Student: Which surface of the target does the binder cover? The target is a DUF4417 domain-containing protein from Veillonellaceae, and the binder is a nanobody.

Target sequence: MNLWNMTNDRRTYLNLQYGRFHGVGKYDIPELKRQKIKLPEKWIGFNEVNTYKGECTQTGVHFFLDDYQFERIWNRPTVYVKQLSKFSLVATPDFSLYSDYPVAMQIWNHYRKQWLGTYWQTYGISVIPTVSWSNKNSFLWFFDGVPKDSPVILSTVGLGNNREAWKAFYEGWNAMKRCCHPSEVLIYKGKKSILFSRSR

Starting nanobody: QVQLQESGGGLVQPGGSLRLSCAASGSLSSLVAMGWYRQPPGKQREWVATITSKGRTNYADSVKGRFAISRDNAKNTVYLQMNDLKPEDTAVYYCNALTSRSLSWGQGTQVTVSS

The two are predicted to dock like this:
């Protein structure tokens, strides 16, 4: 039985050749292991990891980029393990959760980011979950697999002066705090600015 | 370009021990990590343990404290020492090797834990 031969396994393009990780919730979302994380002060985007000349062991990697700039990490996850392992902390990818997309696609994007984070943890990479949300319905499943009492990272880029976007942000912020009780919340504000606030 | 051959599987009683070996050959100059996965009967393949080229080890929660992964660089061989085996450890165990260019899998070795 050649279940894991790339030429004979019909699951090869969905990363199923690596198997499944322990899942939680209604949709079997991979659960990130709680890790003892030291938060770096320096951050770069995934688009810069191959050209970065600074101290990788004191630098985090974020994915607050347009999806096309990192979609390849899902398609070829093995290719990036070595490079990402050089960094002190890697955020899970920020696959978009557009509220006007079918809910199945939003759940799929949450599954993919949690799968990648779990996959990286098997190689000893320190991982911080990227949290985001679309509308109130996403609160039912989006925080599945996010470790409690642990740091999270999120972005406020794109909210601008949009009152409806800020209302949705605060609703999700409150839901995230109730569900995850994060020990730290890092906030990406653009131009590599990351701020954190304590969650209580 | 990396070839992997597992060995050391077999039948063992609960509480017993086995040591699996995975001999690697071929283009190993860009090796990132080697690891063990397992596929229980009727279930999907699951991660067991990883050892990086620098010697760092990581384990699934279900085996932590009972299994130990190690590497003999001179022989390009990775071992999985499995202690205190339980019926739920019954599976085909697969070795893999990640290089900068590719992921390779062995053909698997059967481990059966039963009385």
């Amino acid at each position: 039985m050649n279940l894991w031969n790339m030429t004979n396994d019909r699951r090869t393009y969905l990363n199923l050749q690596y198997g499944r990780f322990h899942g939680v919730g209604k949709y079997d979302i991979p659960e990130l292991k709680r890790q003892k994380i030291k938060l770096p002060e320096k951050w770069i985007g995934f688009n810069e990891v191959n050209t970065y000349k600074g101290e990788c062991t004191q630098t985090g990697v974020h994915f607050f980029l347009d999806d096309y700039q990192f979609e390849r990490i899902w398609n070829r996850p093995t290719v990036y393990v070595k490079q990402l392992s050089k960094f002190s902390l890697v955020a899970t990818p920020d696959f978009s959760l557009y509220s006007d997309y079918p809910v199945a696609m939003q759940i799929w994007n949450h599954y993919r980011k949690q799968w990648l984070g779990t996959y990286w943890q098997t190689y000893g990479i320190s991982v911080i979950p990227t949290v985001s949300w679309s509308n109130k319905n996403s609160f039912l499943w989006f925080f599945d697999g996010v470790p409690k009492d642990s740091p999270v990272i999120l972005s406020t880029v794109g909210l601008g002066n949009n009152r409806e976007a800020w209302k949705a942000f605060y609703e999700g912020w409150n839901a995230m705090k109730r569900c995850c009780h994060p020990s730290e919340v890092l906030i990406y504000k653009g131009k590599k600015s990351i701020l954190f606030s304590r969650s209580r | 370009q990396v070839q992997l051959q597992e060995s050391g599987g077999g039948l063992v009683q609960p509480g017993g021990s086995l040591r699996l070996s995975c001999a690697a050959s071929g283009s190993l100059s860009s090796l990132v990590a080697m690891g063990w996965y397992r596929q229980p009967p009727g279930k999907q393949r699951e991660w067991v343990a990883t050892i990086t080229s620098k010697g760092r080890t990581n384990y699934a929660d279900s085996v932590k404290g009972r299994f130990a992964i190690s590497r003999d660089n001179a022989k390009n061989t990775v071992y999985l020492q499995m202690n205190d085996l339980k019926p739920e450890d019954t599976a085909v165990y697969y070795c893999n090797a990640l290089t900068s260019r590719s992921l390779s899998w062995g053909q698997g070795t059967q481990v059966t834990v039963s009385s």

Tutor: It covers a patch of helices and loops, including the target's Y18, the helical stretch from T78 to K82, T122 to G124, and K33. Both the CDR loops and the framework take part. Numbering runs sequentially along each chain and follows no antibody scheme. All structures and binding outcomes here are computed predictions, not measurements.

Student: Each step starts from the best design so far, the parent sequence. The first replacement is S to K at position 100 in CDR3, where the serine only grazes the target's K82. How would you characterise the predicted outcome?

Tutor: Predicted binding is impaired. The new lysine brushes the target's V79 instead. Placing a positive charge near K82 is probably unfavourable, so the parent sequence keeps its serine.

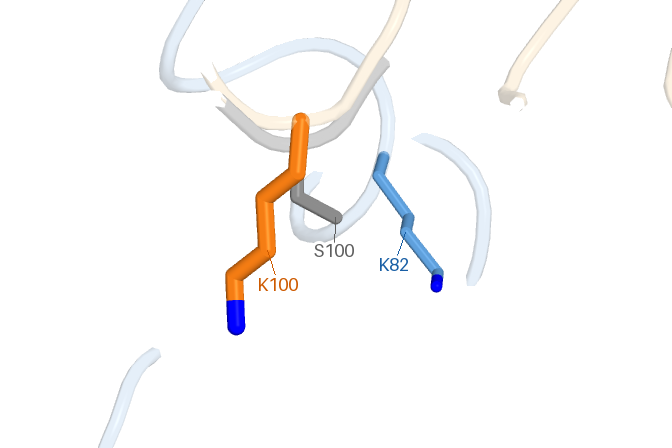
S to K at position 100 near the target's K82, with the old side chain gray, the new one orange and the target blue. In every panel, a dashed line is a polar contact in that particular model; some don't hold up in repeat predictions, and the text doesn't count them.

Student: Next come A to T at position 33 in CDR1, T to S at position 50 in CDR2, and L to F at position 103 in CDR3. A33 and T50 rest against the target's Y123, T50 also hydrogen bonds to the backbone of T122, and L103 lies against Y18 and T78. Does predicted affinity go up or down?

Tutor: Down, by a lot, and the variant has no reliable modelled placement. Threonine and phenylalanine may crowd their sites, while serine gives up a methyl group useful for packing. The three arrive together, so none can be singled out, and all are dropped.

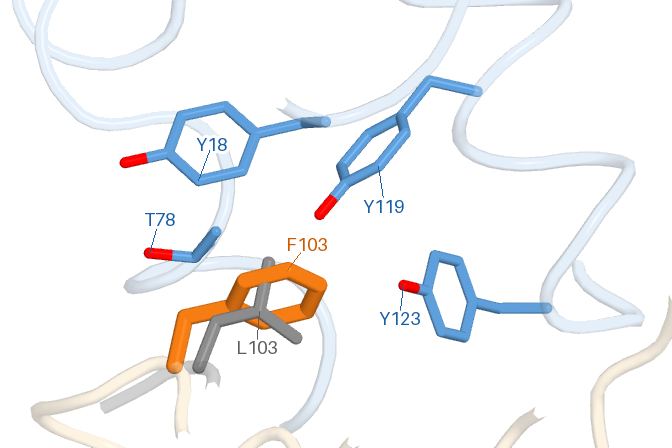
L to F at position 103, with the target's Y18, T78, Y119 and Y123.

Student: Now R to K at position 56 in CDR2, with S to D at position 100 and R to K at position 101 in CDR3. R56 leans on the target's G124, S100 skims K82, and R101 has no lasting contact. True or false: this variant and the parent sequence are predicted to bind about equally?

Tutor: False; the variant is predicted to bind better, and all three replacements carry forward. D100 packs against K82 and forms a salt bridge with it. K56 still touches G124 and adds a hydrogen bond to its backbone, while K101 makes no stable contact. Pairing opposite charges is a plausible reason, given how lysine fares at 100, but this step doesn't isolate it.

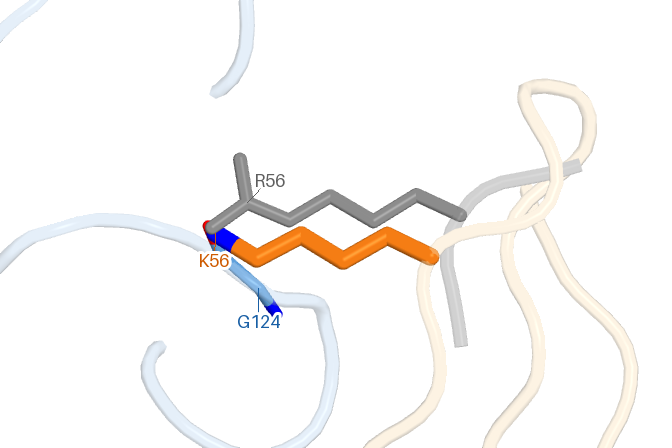
R to K at position 56, with the target's G124.

Student: Take T to I at position 52 in CDR2, D to G at position 100, and L to K at position 103. T52 just reaches the target's Y123, D100 pairs with K82, and L103 sits against Y18 and T78. Is that bad news for predicted binding?

Tutor: Yes, very bad news, and no trustworthy bound arrangement emerges. Glycine cannot make the salt bridge, and lysine brings a charge to a site that held a hydrophobic side chain. Either could hurt, as could the larger isoleucine. The parent sequence stands.

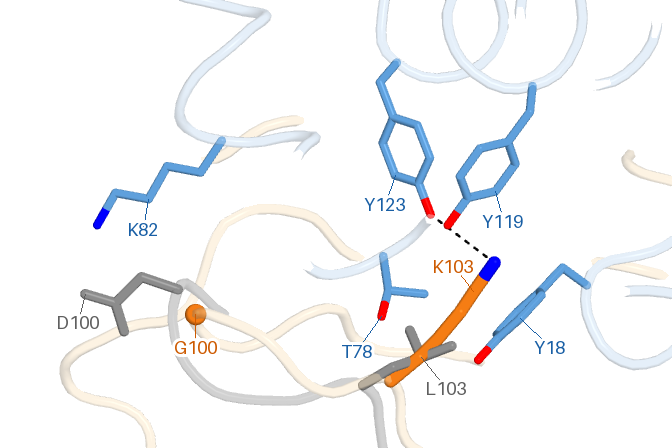
L to K at position 103 and D to G at position 100, with the target's Y18, T78, K82, Y119 and Y123.

Student: Consider K to N at position 56 alone. The lysine touches the target's G124 and hydrogen bonds to its backbone. Suppose I claim the variant is a better predicted binder than the parent sequence. Do you agree?

Tutor: I disagree; it's predicted to be about equal. The asparagine has no persistent contact with the target, which suggests the bond to G124 contributes little. K56 stays.

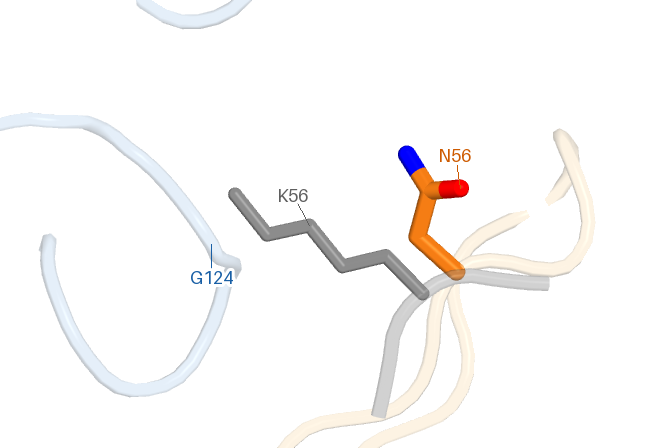
K to N at position 56, with the target's G124.

Student: The next replacement is T to I at position 50. The threonine nestles against the target's T122 and Y123 and hydrogen bonds to the T122 backbone. How does the predicted binding come out?

Tutor: Severely impaired, so T50 is kept. Isoleucine still touches both residues, but it has no hydroxyl and the hydrogen bond disappears. It probably leaves a backbone polar group covered without a partner, and its extra bulk may add strain.

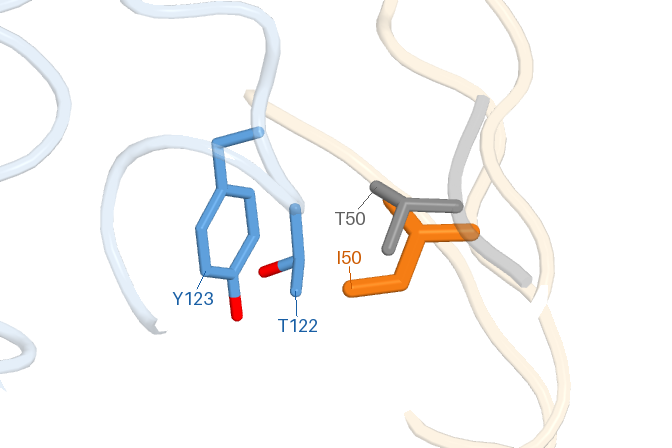
T to I at position 50, with the target's T122 and Y123.

Student: What about T to K at position 99 in CDR3? The threonine has no regular contact with the target. Which way does predicted affinity move?

Tutor: Up, and K99 joins the parent sequence. It makes no regular contact either, but its neighbours change. The binder's K101 now hydrogen bonds through its backbone to the target's T78 and packs against V79, while the binder's L98 loses touch with T78. The benefit seems indirect, perhaps from the loop settling differently.

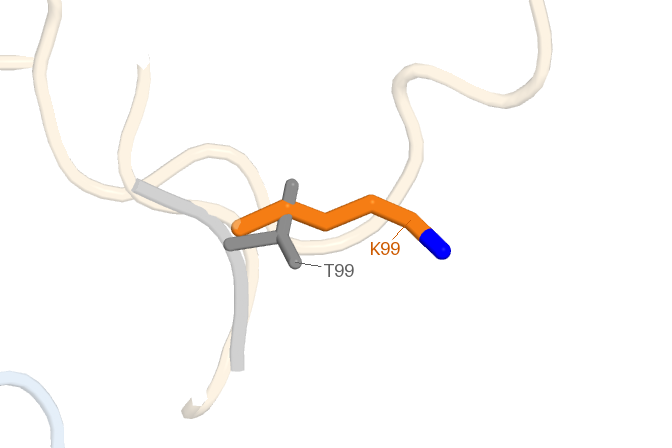
T to K at position 99, with no target residue close enough to draw.

Student: Then S to T at position 102, another CDR3 residue without a firm contact. I claim this variant and the parent sequence are predicted to bind about equally. True or false?

Tutor: True, about equally in the model. Threonine doesn't engage the target either, so its extra methyl group apparently has nothing to offer. S102 remains.

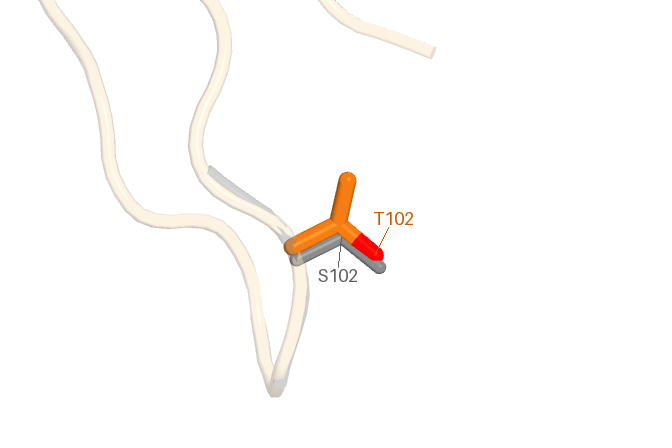
S to T at position 102, with no target residue near enough to show.

Student: In CDR2 there is T to I at position 57, where the threonine makes no sustained contact. Does that spell trouble for predicted binding?

Tutor: No, it's predicted to be neither good nor bad, and T57 stays. Isoleucine also remains clear of the target. The same replacement is costly at position 50, likely because the hydroxyl there has a partner on the target.

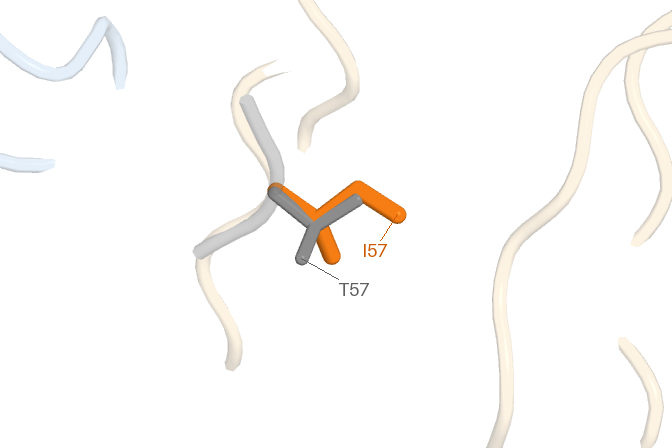
T to I at position 57, with no target residue within drawing range.

Student: Next door is N to V at position 58. The asparagine lightly brushes the target's Q121, T122, Y123 and G124. Would you agree that this variant is a better predicted binder than the parent sequence?

Tutor: I agree, it's predicted to bind better, and V58 carries forward. Valine brushes the same residues, and the binder's W47 loses its contact with the target's F21, so the contacts don't explain the gain. Possibly a compact nonpolar side chain is easier to shield from water here than an amide.

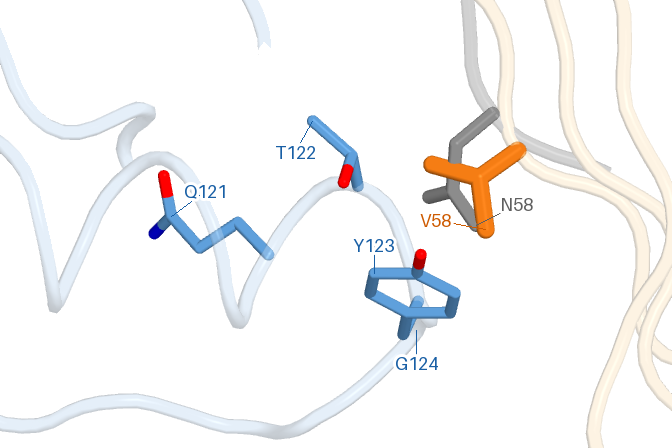
N to V at position 58, with the target's Q121, T122, Y123 and G124.

Student: Now T to Y at position 52, L to M at position 98 in CDR3, and K to R at position 101. T52 grazes the target's Y123, L98 presses on V81 and Y123, and K101 has its backbone bond to T78 and rests on V79. How would you describe the predicted result?

Tutor: Predicted binding is heavily impaired, with no dependable placement on the target, and nothing is kept. Tyrosine may be too large at 52, or flexible methionine may fit less well than leucine. Arginine is a weaker suspect, since the starting nanobody has it, but the effects can't be separated.

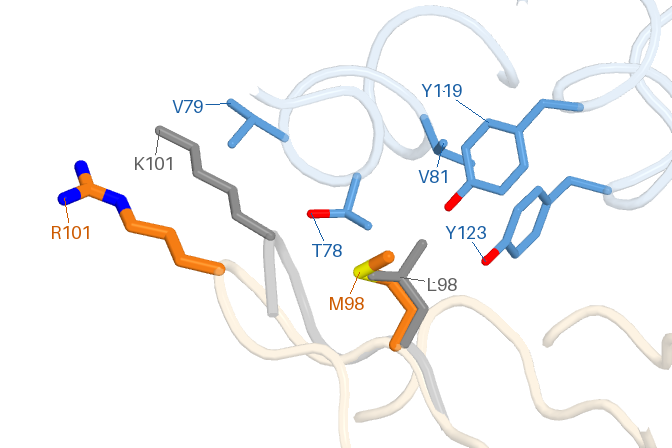
L to M at position 98 and K to R at position 101, laid onto the earlier design's pose, with the target's T78, V79, V81, Y119 and Y123.

Student: Take K to Y at position 101 by itself, where the lysine meets the target's T78 and V79. Does that push predicted affinity up or down?

Tutor: Neither direction, it seems. Tyrosine keeps the backbone hydrogen bond to T78 and the packing on V79, so an aromatic ring appears to add nothing. The parent sequence retains K101.

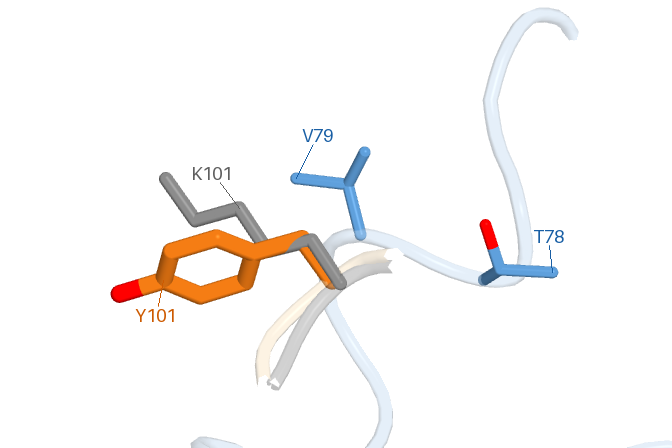
K to Y at position 101, with the target's T78 and V79.

Student: And K to E at position 101, reversing the charge beside the same T78 and V79? Is it true that variant and parent sequence are predicted to bind about equally?

Tutor: True, and again K101 stays. Glutamate preserves both contacts. Positive, negative and aromatic side chains all fare alike, which suggests this position works mainly through its backbone.

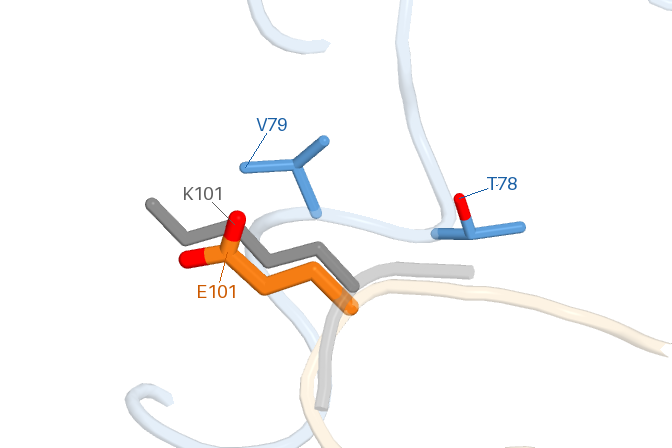
K to E at position 101, with the target's T78 and V79.

Student: Here are V to S at position 58, Y to E at position 59 in CDR2, and K to V at position 101. V58 skims the target's Q121 through G124, Y59 hydrogen bonds through its backbone to K33, and K101 contacts T78 and V79. Is this bad news for predicted binding?

Tutor: Yes, predicted binding weakens, and the parent sequence is unchanged. E59 and V101 keep their predecessors' contacts, but S58 no longer reaches Y123. That makes position 58 a reasonable suspect, though the other replacements may contribute.

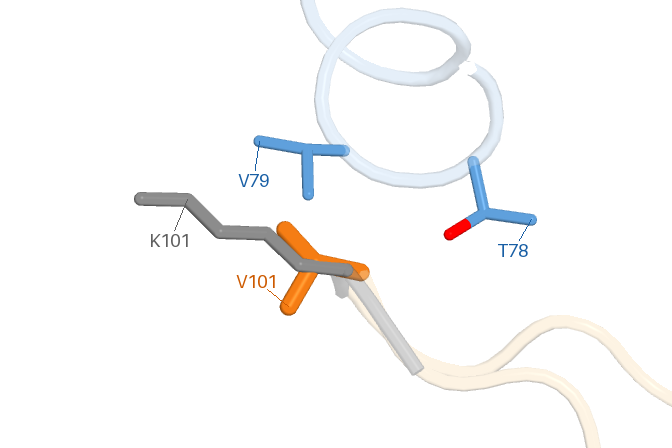
K to V at position 101, with the target's T78 and V79.

Student: Consider V to G at position 58 alone, where valine lightly touches the target's Q121 through G124. I claim this variant is predicted to bind better than the parent sequence. Agree or disagree?

Tutor: Disagree; it's predicted to bind worse, so V58 stays. Glycine has no consistent contact with the target. Valine's light touch may therefore matter, or its branched side chain may steady a backbone that glycine loosens.

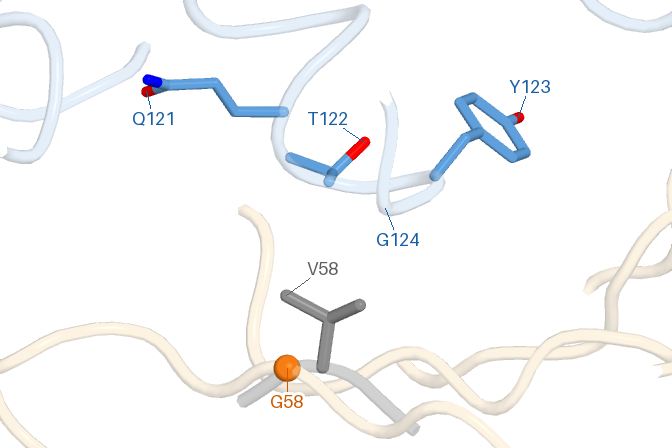
V to G at position 58, with the target's Q121, T122, Y123 and G124.

Student: Which design is best overall?

Tutor: The one with R to K at position 56, N to V at position 58, T to K at position 99, S to D at position 100 and R to K at position 101. It is predicted to bind far better than the starting nanobody, with a confidently modelled interface.

Final sequence: QVQLQESGGGLVQPGGSLRLSCAASGSLSSLVAMGWYRQPPGKQREWVATITSKGKTVYADSVKGRFAISRDNAKNTVYLQMNDLKPEDTAVYYCNALKDKSLSWGQGTQVTVSS

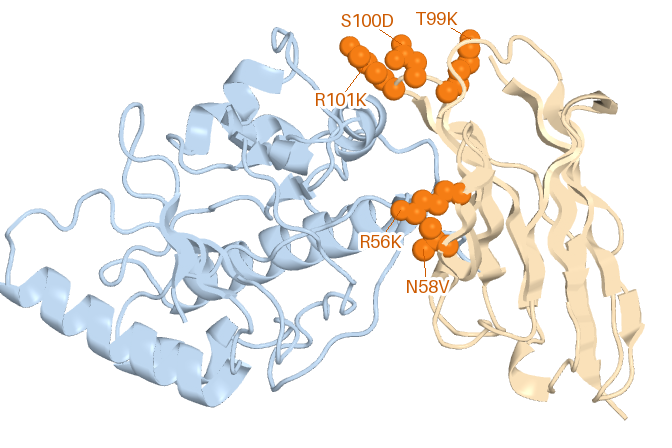
The whole final complex, with the target pale blue, the binder pale orange and the side chains that differ from the start as orange spheres.

Student: So what does this target want from a binder?

Tutor: The predictions favor threonine at binder position 50, offering a hydroxyl to the target's T122 backbone while packing on Y123. They favor a compact nonpolar side chain at 58, lysine at 99 for its apparent effect on the loop, and probably a negative charge at 100 facing the target's K82.

The binder's A33, L98 and L103 supply nonpolar packing around the target's Y123, V81, Y18 and T78. They change only within combinations that fare badly, so keeping them is prudent, though their individual importance is unproven. The modelled interface also includes the binder's V32 on K82, Y37 on Y18, R45 on M6, W47 on T122 and D61 paired with K33, none of which is varied. Binder positions 59 and 101 hydrogen bond through their backbones, and 56, 57, 101 and 102 tolerate the single replacements tried.

The predictions argue against isoleucine at 50, glycine at 58 and lysine at 100 and, more tentatively, against extra bulk at 52 or changing several packing residues at once.